# Shaping a minibinder against an esterase family protein

The target is an esterase family protein from Bacteroidota.

Target sequence, possibly a single domain: MKTSAAETTIAGFSLGALSALDIAWGNPSVFGKAGVFSGSLWWRSQEWTAHDPDGGRIMHDIIRNSTHQKGMKFWFEVGTEDEKDDRNNNGVIDAIDDTVDLIDELTKIGYRPHEDIAYLEVPGGEHNPHTWGKVMPDFLKWALMQEADFHKAAF

Starting binder: MAEVSSFRIPSGDRVIVVRTEDGRRVLINFFDPEDEDLDEEELRQAPVLVLHPFTDEELEVIVEILEEGARRLRRLLRRYRRLRRRR

Co-folded model of the target and the binder:
Amino acid sequence: MKTSAAETTIAGFSLGALSALDIAWGNPSVFGKAGVFSGSLWWRSQEWTAHDPDGGRIMHDIIRNSTHQKGMKFWFEVGTEDEKDDRNNNGVIDAIDDTVDLIDELTKIGYRPHEDIAYLEVPGGEHNPHTWGKVMPDFLKWALMQEADFHKAAF
Amino acid sequence: MAEVSSFRIPSGDRVIVVRTEDGRRVLINFFDPEDEDLDEEELRQAPVLVLHPFTDEELEVIVEILEEGARRLRRLLRRYRRLRRRR
Repeated sequence: MKTSAAETTIAGFSLGALSALDIAWGNPSVFGKAGVFSGSLWWRSQEWTAHDPDGGRIMHDIIRNSTHQKGMKFWFEVGTEDEKDDRNNNGVIDAIDDTVDLIDELTKIGYRPHEDIAYLEVPGGEHNPHTWGKVMPDFLKWALMQEADFHKAAF
Repeated sequence: MAEVSSFRIPSGDRVIVVRTEDGRRVLINFFDPEDEDLDEEELRQAPVLVLHPFTDEELEVIVEILEEGARRLRRLLRRYRRLRRRR
């Protein structure tokens, strides 16, 4: 590939967001940026239990067991009125918990909050194209940022 | 003038490519509406977008990667669909 990974973004919505993130993570020489809108990050390899409500989440496990992939940047969006499930009864919906937990896994392997990771929690946002469309201009601005601009944004 | 083309990858997904006059491309992958592994709700959770200035040769590589990603997603859904999860 002659086009640099830093110039190439893959993104998706819900199940498509899970797929986009998986594809980007598996192909870092092609996709340097991944966009995750209302990601279906709850897909799991084992049943959750009250004692381990967060165990077995497939993408969290993949990231946790990986090494840092130099140069990758991530965009995450979730609405506060996205799907209302709350597995651990902490007053925060699973869509937000699953997203924040994935961001935590990324930071554990060396990605920097605010420089490498953009997180947008949309007040009143729902699991639908209306919400995603409202934030699409900001996402496109982020996706087209050059490497130098990311350093400035991290200040 | 934007150029638009479309085709199917082996998984059955439809891919739309929009090419601008300056050679930039947006690639949009829609899940196959006839896919036996996806229900109606899951089908509505596409598309996947690719944004980049890529060549025709690079498009072939990206399409192969999207196809492998599509197969991987279907394997994941088939294996784990029965685990309890609410959206």

Every structure and binding outcome here is a computed prediction, with no experimental measurement behind it.

## The far end of helix 2 and scattered sites

Do F31I, F54R, L73A and L83Y together disrupt association with the target? In the starting binder, Phe31 rests on target Leu15, Phe54 grazes target Thr3, Leu73 meets target Leu15 and Ser19, and Leu83 lies along target Arg44, Ser45 and Gln46.

Yes, predicted association is severely disrupted. The variant cannot be placed reliably on the target, so no single mutation can be blamed. The starting design remains the baseline, the best design so far, on which the next step builds.

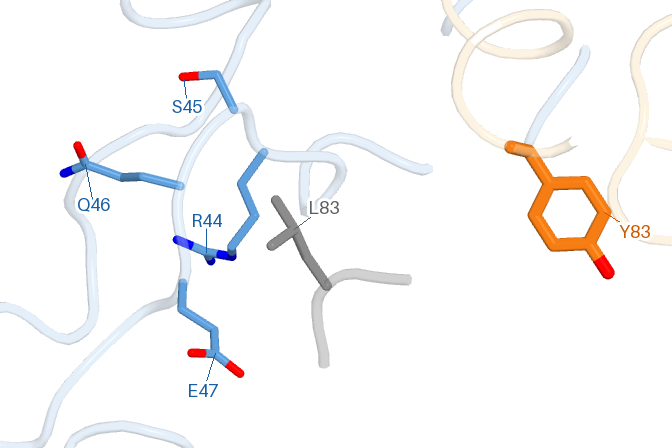
L83Y, overlaid on the earlier pose, is shown near target Arg44, Ser45, Gln46 and Glu47, with the old side chain gray, the new one orange and target residues blue. Dashes in these pictures mark polar contacts in a single prediction; only those that persist from model to model count as bonds in the text.

Are L49T, L77M, Y80K and R86K tolerated without loss of affinity? Binder Leu49 shares a backbone hydrogen bond with target Ala11, Leu77 touches target Leu15 and Trp43, and Tyr80 covers target Trp43, Arg44, Ser45 and Ile58. Binder Arg86 has no lasting partner.

Yes, predicted affinity is about unchanged, and the baseline stays. Thr49 lets go of the target, Met77 keeps the same partners, Lys80 lies against target Trp42 and Trp43, and Lys86 reaches target Trp48. Gains and losses may cancel.

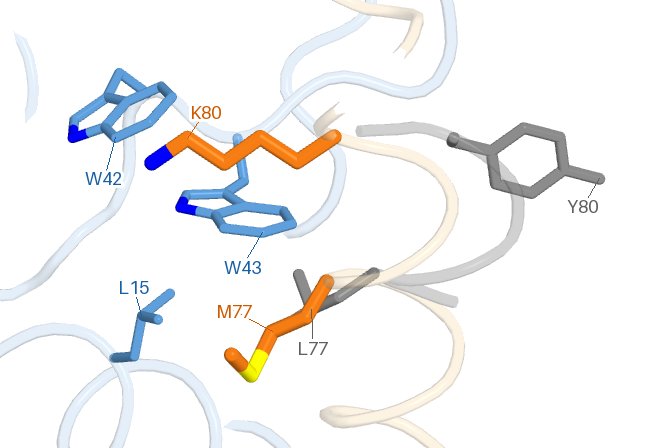
Y80K and L77M appear with target Leu15, Trp42 and Trp43, with the old binder overlaid on the new pose.

## Strand 4 and the middle of helix 2

Suppose H52G removes the strand 4 side chain that leans on target Thr8. What happens to binding?

It is predicted to improve, and H52G enters the baseline. Gly52 only brushes target Glu7, and some contacts elsewhere disappear, so the contacts do not explain the gain. Glycine's flexibility may ease the backbone at the strand's end.

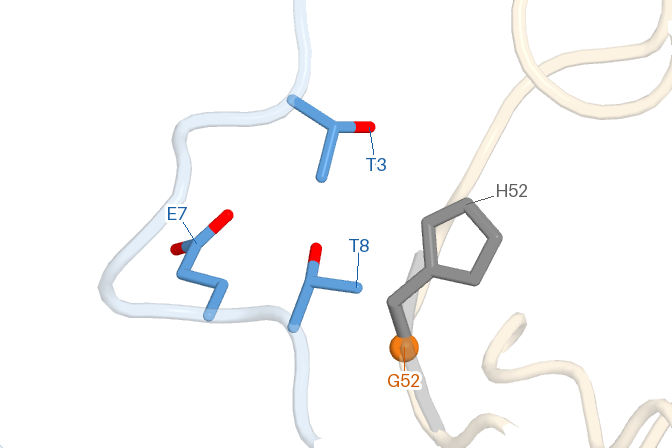
H52G is shown with target Thr3, Glu7 and Thr8.

Is I65N a gain or a loss for binding? Binder Ile65, on helix 2, nestles against target Asn27, Val30 and Phe31.

Seemingly a large loss in predicted binding, so Ile65 stays. Asn65 hydrogen bonds to target Asn27 and still touches target Phe31, but gives up Val30. A polar amide is probably a poor match for this largely nonpolar patch, even with a hydrogen bond in return.

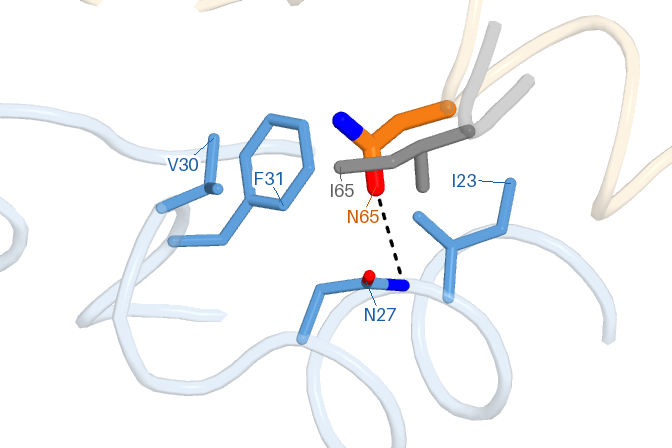
I65N is shown with target Ile23, Asn27, Val30 and Phe31.

Does E67D disrupt association? Binder Glu67, also on helix 2, makes no consistent contact with the target.

No, modelled association is promoted, and E67D joins the baseline. Asp67 has no regular partner either, but binder Phe31, Pro47 and Ile62 now meet target Gly16, Phe13 and Met1, respectively. The charge is unchanged, so the shorter side chain may act indirectly, though the cause is unclear.

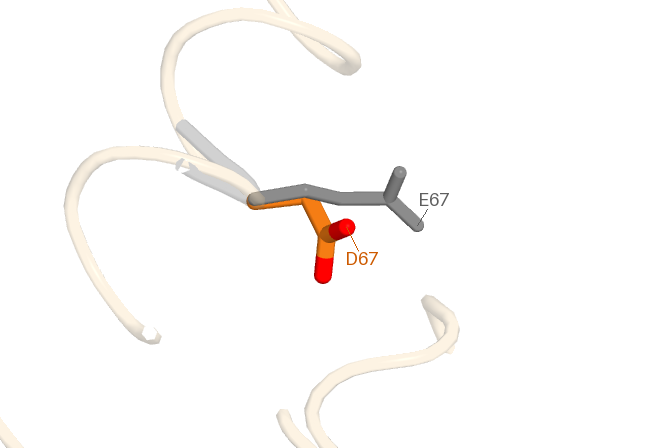
E67D is shown with no target residue near enough to draw.

## Helix 1, strand 4 and their surroundings

Are A2I, I16T, Q45E and V50I tolerated without loss of affinity? Binder Ala2 and Ile16 do not engage the target. In the baseline, Gln45 on helix 1 touches target Trp132, and Val50 on strand 4 sits against target Ile10 and Phe31.

Yes, and predicted affinity even improves, so all four are carried forward. Glu45 settles against target Ser14 and Leu15, hydrogen bonding to Ser14 and pairing its backbone with target Gly16. Ile50 offers a larger nonpolar surface to the same partners, while Ile2 and Thr16 stay unengaged. Binder Val48 also gains target Ser19 and Ala20. Positions 45 and 50 are plausible contributors, but this step isolates neither.

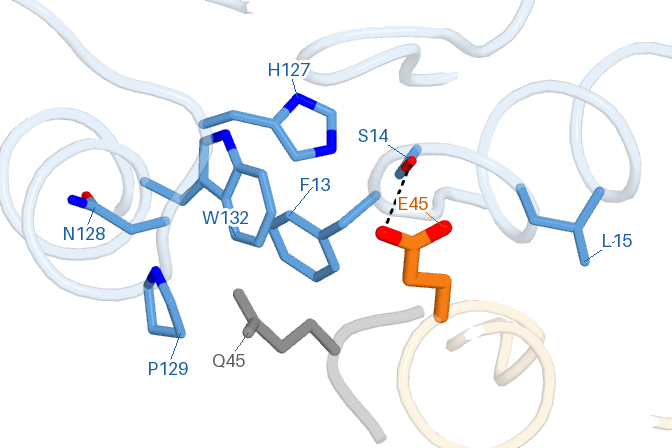
Q45E is shown among target residues including Phe13, Ser14, Leu15 and Trp132.

Suppose L49V, I50V, L51I and Y80R are introduced. What happens to binding? Besides their backbone hydrogen bonds, binder Leu49 now touches target Ala11 and Phe13, and Leu51 touches target Thr9 and Phe139. Ile50 meets target Ile10 and Phe31, while Tyr80 covers target Trp43 through Ser45 and Ile58.

It is expected to weaken, and the baseline holds. Val49 and Ile51 keep their backbone bonds but lose their packing, Val50 retains its partners, and Arg80 lies on target Trp42 and Trp43. Thinner packing along the strand may be responsible, although the mutations cannot be separated.

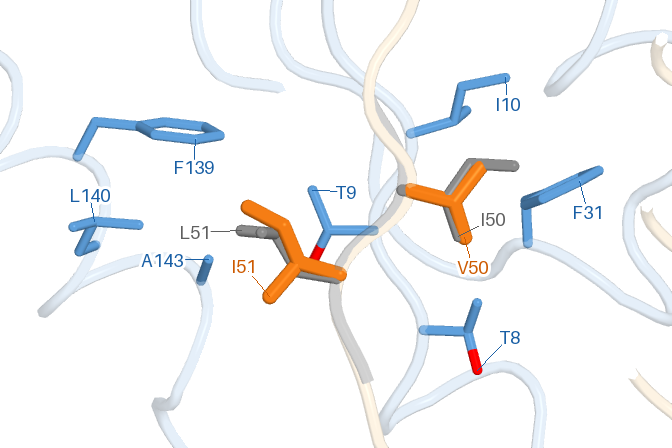
L51I and I50V are shown with target residues including Thr9, Ile10, Phe31 and Phe139.

## Along helix 2 and back to strand 4

Is L77I a gain or a loss? Binder Leu77 bridges target Leu15 and Trp43.

Seemingly neither: the prediction is a wash, and Leu77 is retained. Ile77 keeps target Trp43 but not Leu15. Since methionine also appears here in a neutral combination, several nonpolar shapes may serve.

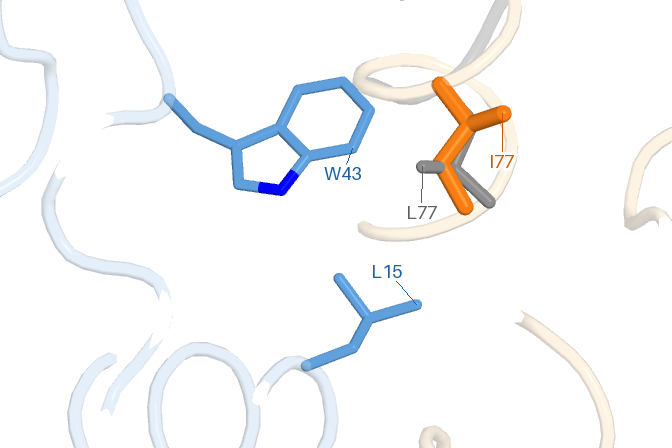
L77I is shown with target Leu15 and Trp43.

Does P53S disrupt association? Binder Pro53, in the loop after strand 4, rests on target Thr3 and Glu7, and its backbone hydrogen bonds to Thr3.

Yes, computed association is weakened, so proline stays. Ser53 preserves the hydrogen bond but loses the packing, and binder Leu51 no longer rests on target Thr9. The proline ring probably supplies both contact surface and loop stiffness.

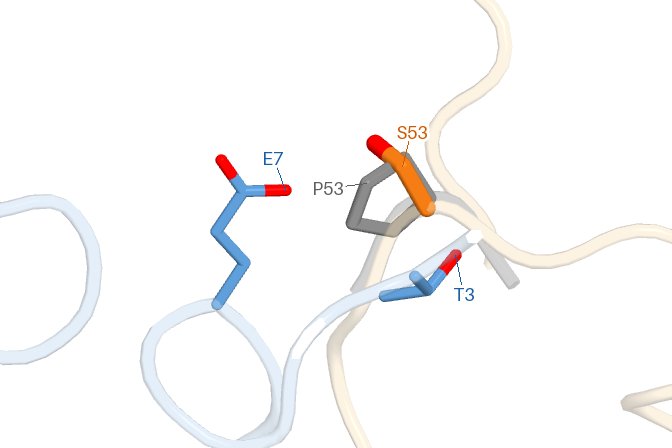
P53S is shown with target Thr3 and Glu7.

Is I50M tolerated without loss of affinity? Binder Ile50 presses against target Ile10 and Phe31.

No, predicted affinity falls sharply, and the baseline is kept. The binder adopts a different pose, in which Met50 has no stable partner on the target. Valine and isoleucine both branch near the backbone and favor strands, so they may seat this segment in a way that long, flexible methionine cannot.

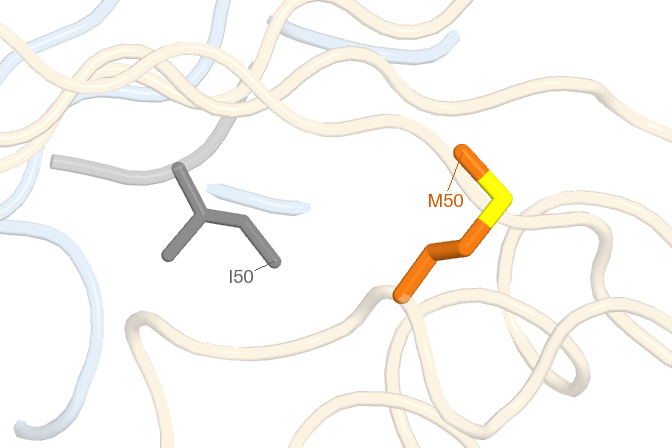
I50M is shown with the old binder overlaid on the new pose and no target residue within drawing range.

Suppose I65V trims the binder side chain that spans target Asn27, Val30 and Phe31. What happens to binding?

It is predicted to weaken greatly, so Ile65 remains. Val65 reaches only target Asn27, and the binder shifts. Its Thr20 and Arg24 make new contacts with target Leu144, while its Glu45 loses target Ser14. The missing methyl group probably matters for reaching across the nonpolar patch.

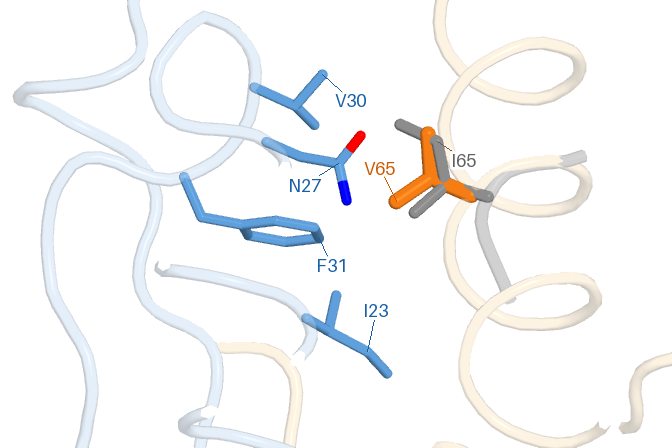
I65V is shown with target Ile23, Asn27, Val30 and Phe31.

Is E58Q a gain or a loss? Binder Glu58, early in helix 2, lies against target Lys2 and Thr3 and hydrogen bonds to both the backbone and side chain of Thr3.

Seemingly a loss in modelled binding, and Glu58 stays. Gln58 still bonds to the side chain of target Thr3, but loses its backbone and the contact with Lys2. Farther away, binder Glu45 releases target Ser14 and Gly16. A carboxylate likely suits this spot because it accepts hydrogen bonds strongly and sits beside a lysine.

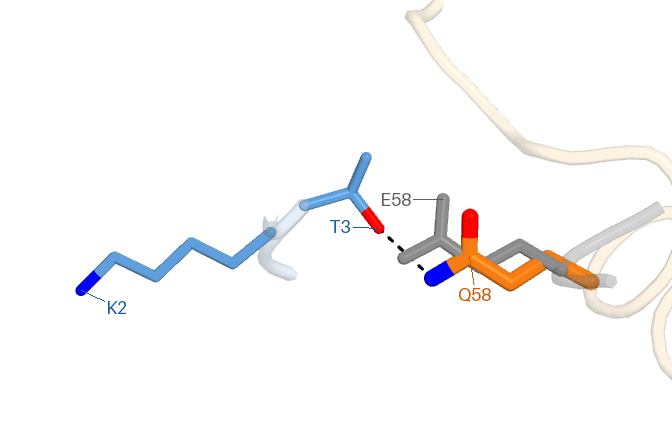
E58Q is shown with target Lys2 and Thr3.

## The strand pairing and its flanks

Do R24E, E45D, L49F and R81N disrupt association? Binder Arg24 touches target Leu144, Glu45 engages target Ser14 through Gly16, Leu49 lies on target Ala11 and Phe13, and Arg81 leans on target Trp43.

Yes, predicted association suffers, and none is adopted. Phe49 adds target Gly12, Met136 and Phe139, and Asn81 keeps target Trp43. However, Glu24 disengages, and Asp45 loses its hydrogen bonds to the target, merely skimming Phe13, Pro129 and Trp132 there. These losses may outweigh the extra packing, though no mutation can be singled out.

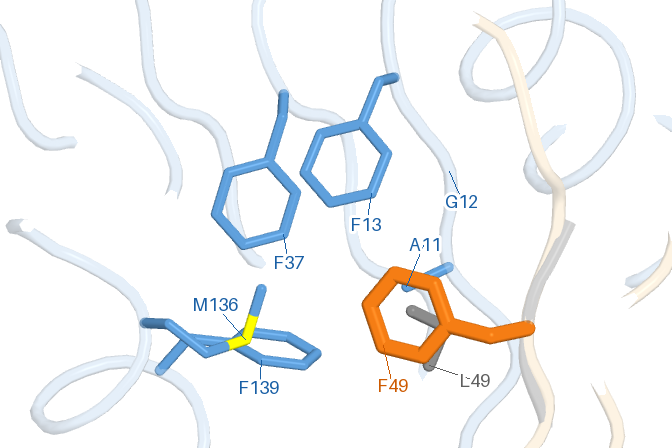
L49F is shown with target Ala11, Gly12, Phe13, Phe37, Met136 and Phe139.

Is L49M alone tolerated without loss of affinity? Binder Leu49 pairs its backbone with target Ala11 and touches both that residue and target Phe13.

Yes, computed affinity is essentially unchanged, and the baseline keeps leucine. Met49 preserves those contacts and extends to target Met136. Threonine also appears here in a neutral combination, suggesting that this position has some latitude and that extra reach earns little.

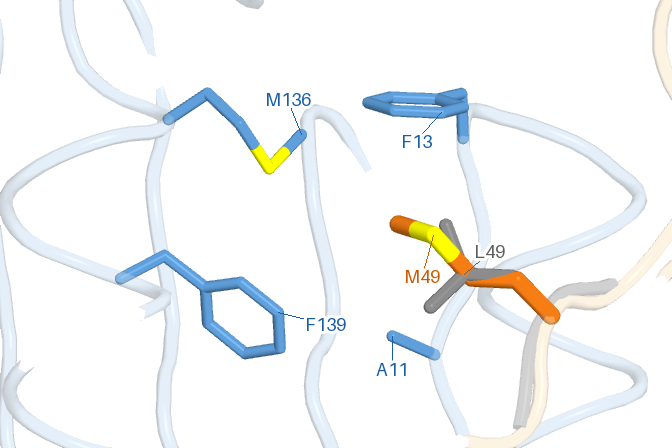
L49M is shown with target Ala11, Phe13, Met136 and Phe139.

## Around the target helix from Leu15 to Ile23

Suppose A46Y, V48L, I65Y and G69T are introduced. What happens to binding? Binder Ala46 grazes target Leu15 and Gly16, and Gly69 just reaches target Ile23. Val48 fits among target Ile10, Gly16, Ser19 and Ala20, while Ile65 covers target Asn27, Val30 and Phe31.

It is expected to weaken drastically, leaving the baseline in place. No dependable bound arrangement emerges, so the new contacts are unknown. Every mutation adds bulk near the target, which makes crowding a reasonable guess.

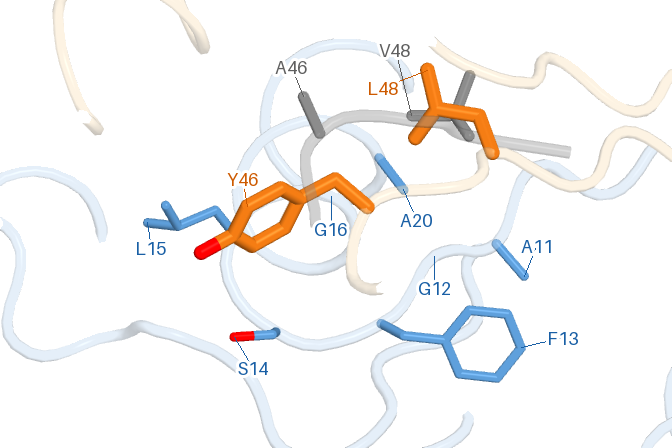
V48L and A46Y are shown with target Ala11 through Gly16 and Ala20.

Is I65Y on its own a gain or a loss? It replaces the same binder isoleucine that rests on target Asn27, Val30 and Phe31.

Seemingly a heavy loss in predicted binding, and it is not kept. Tyr65 retains target Asn27 and Val30 but misses Phe31, while binder Glu45 loses its backbone bond to target Gly16. The ring is probably too bulky to sit as isoleucine does. This mutation could account for much of the previous step's loss, though its companions there may also do harm.

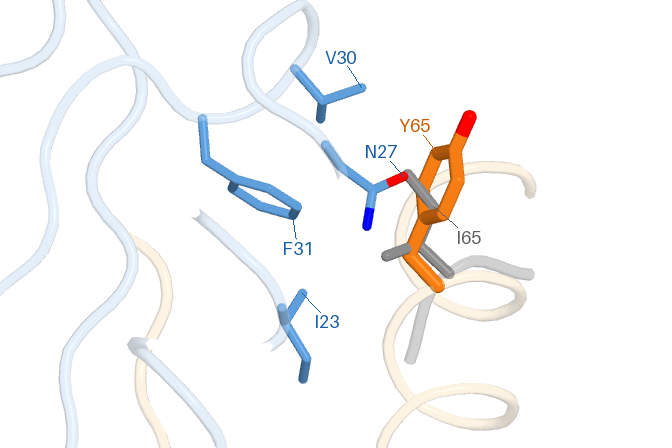
I65Y is shown with target Ile23, Asn27, Val30 and Phe31.

## The whole interface

The best design carries A2I, I16T, Q45E, V50I, H52G and E67D. It is predicted to bind far better than the start, and its interface is modelled with confidence.

Final binder: MIEVSSFRIPSGDRVTVVRTEDGRRVLINFFDPEDEDLDEEELREAPVLILGPFTDEELEVIVEILDEGARRLRRLLRRYRRLRRRR

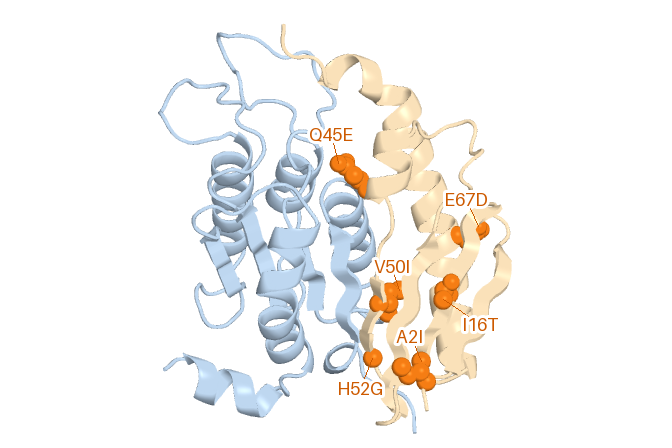
The final complex shows the target in pale blue and the binder in pale orange, with side chains that differ from the start as orange spheres.

The predictions favor a binder that lays a strand beside the target's own, with the backbones of binder Leu49 and Leu51 bonded to target Ala11 and Thr9. Side-chain shape appears to matter most around target Phe31. Binder position 50 suits a branched nonpolar residue, isoleucine in the best design, and position 65 strongly prefers isoleucine to the smaller, polar and aromatic replacements tried.

Glutamates at binder positions 45 and 58 supply the favored hydrogen bonds to target Ser14 and Thr3, with binder Pro53 also packing against Thr3. Along helix 2, binder Arg72 forms a salt bridge with target Asp22, a pairing no step tests, while Leu76, Leu77 and Tyr80 offer nonpolar and aromatic surface to target Trp43. Binder positions 49 and 77 allow similar nonpolar substitutes, and Gly52 and Asp67 are favored despite little or no direct contact.

The predictions argue against methionine at binder position 50, serine at 53, glutamine at 58, and asparagine, valine or tyrosine at 65. They also discourage enlarging several snugly placed side chains at once, or adding contacts at the expense of established packing and hydrogen bonds.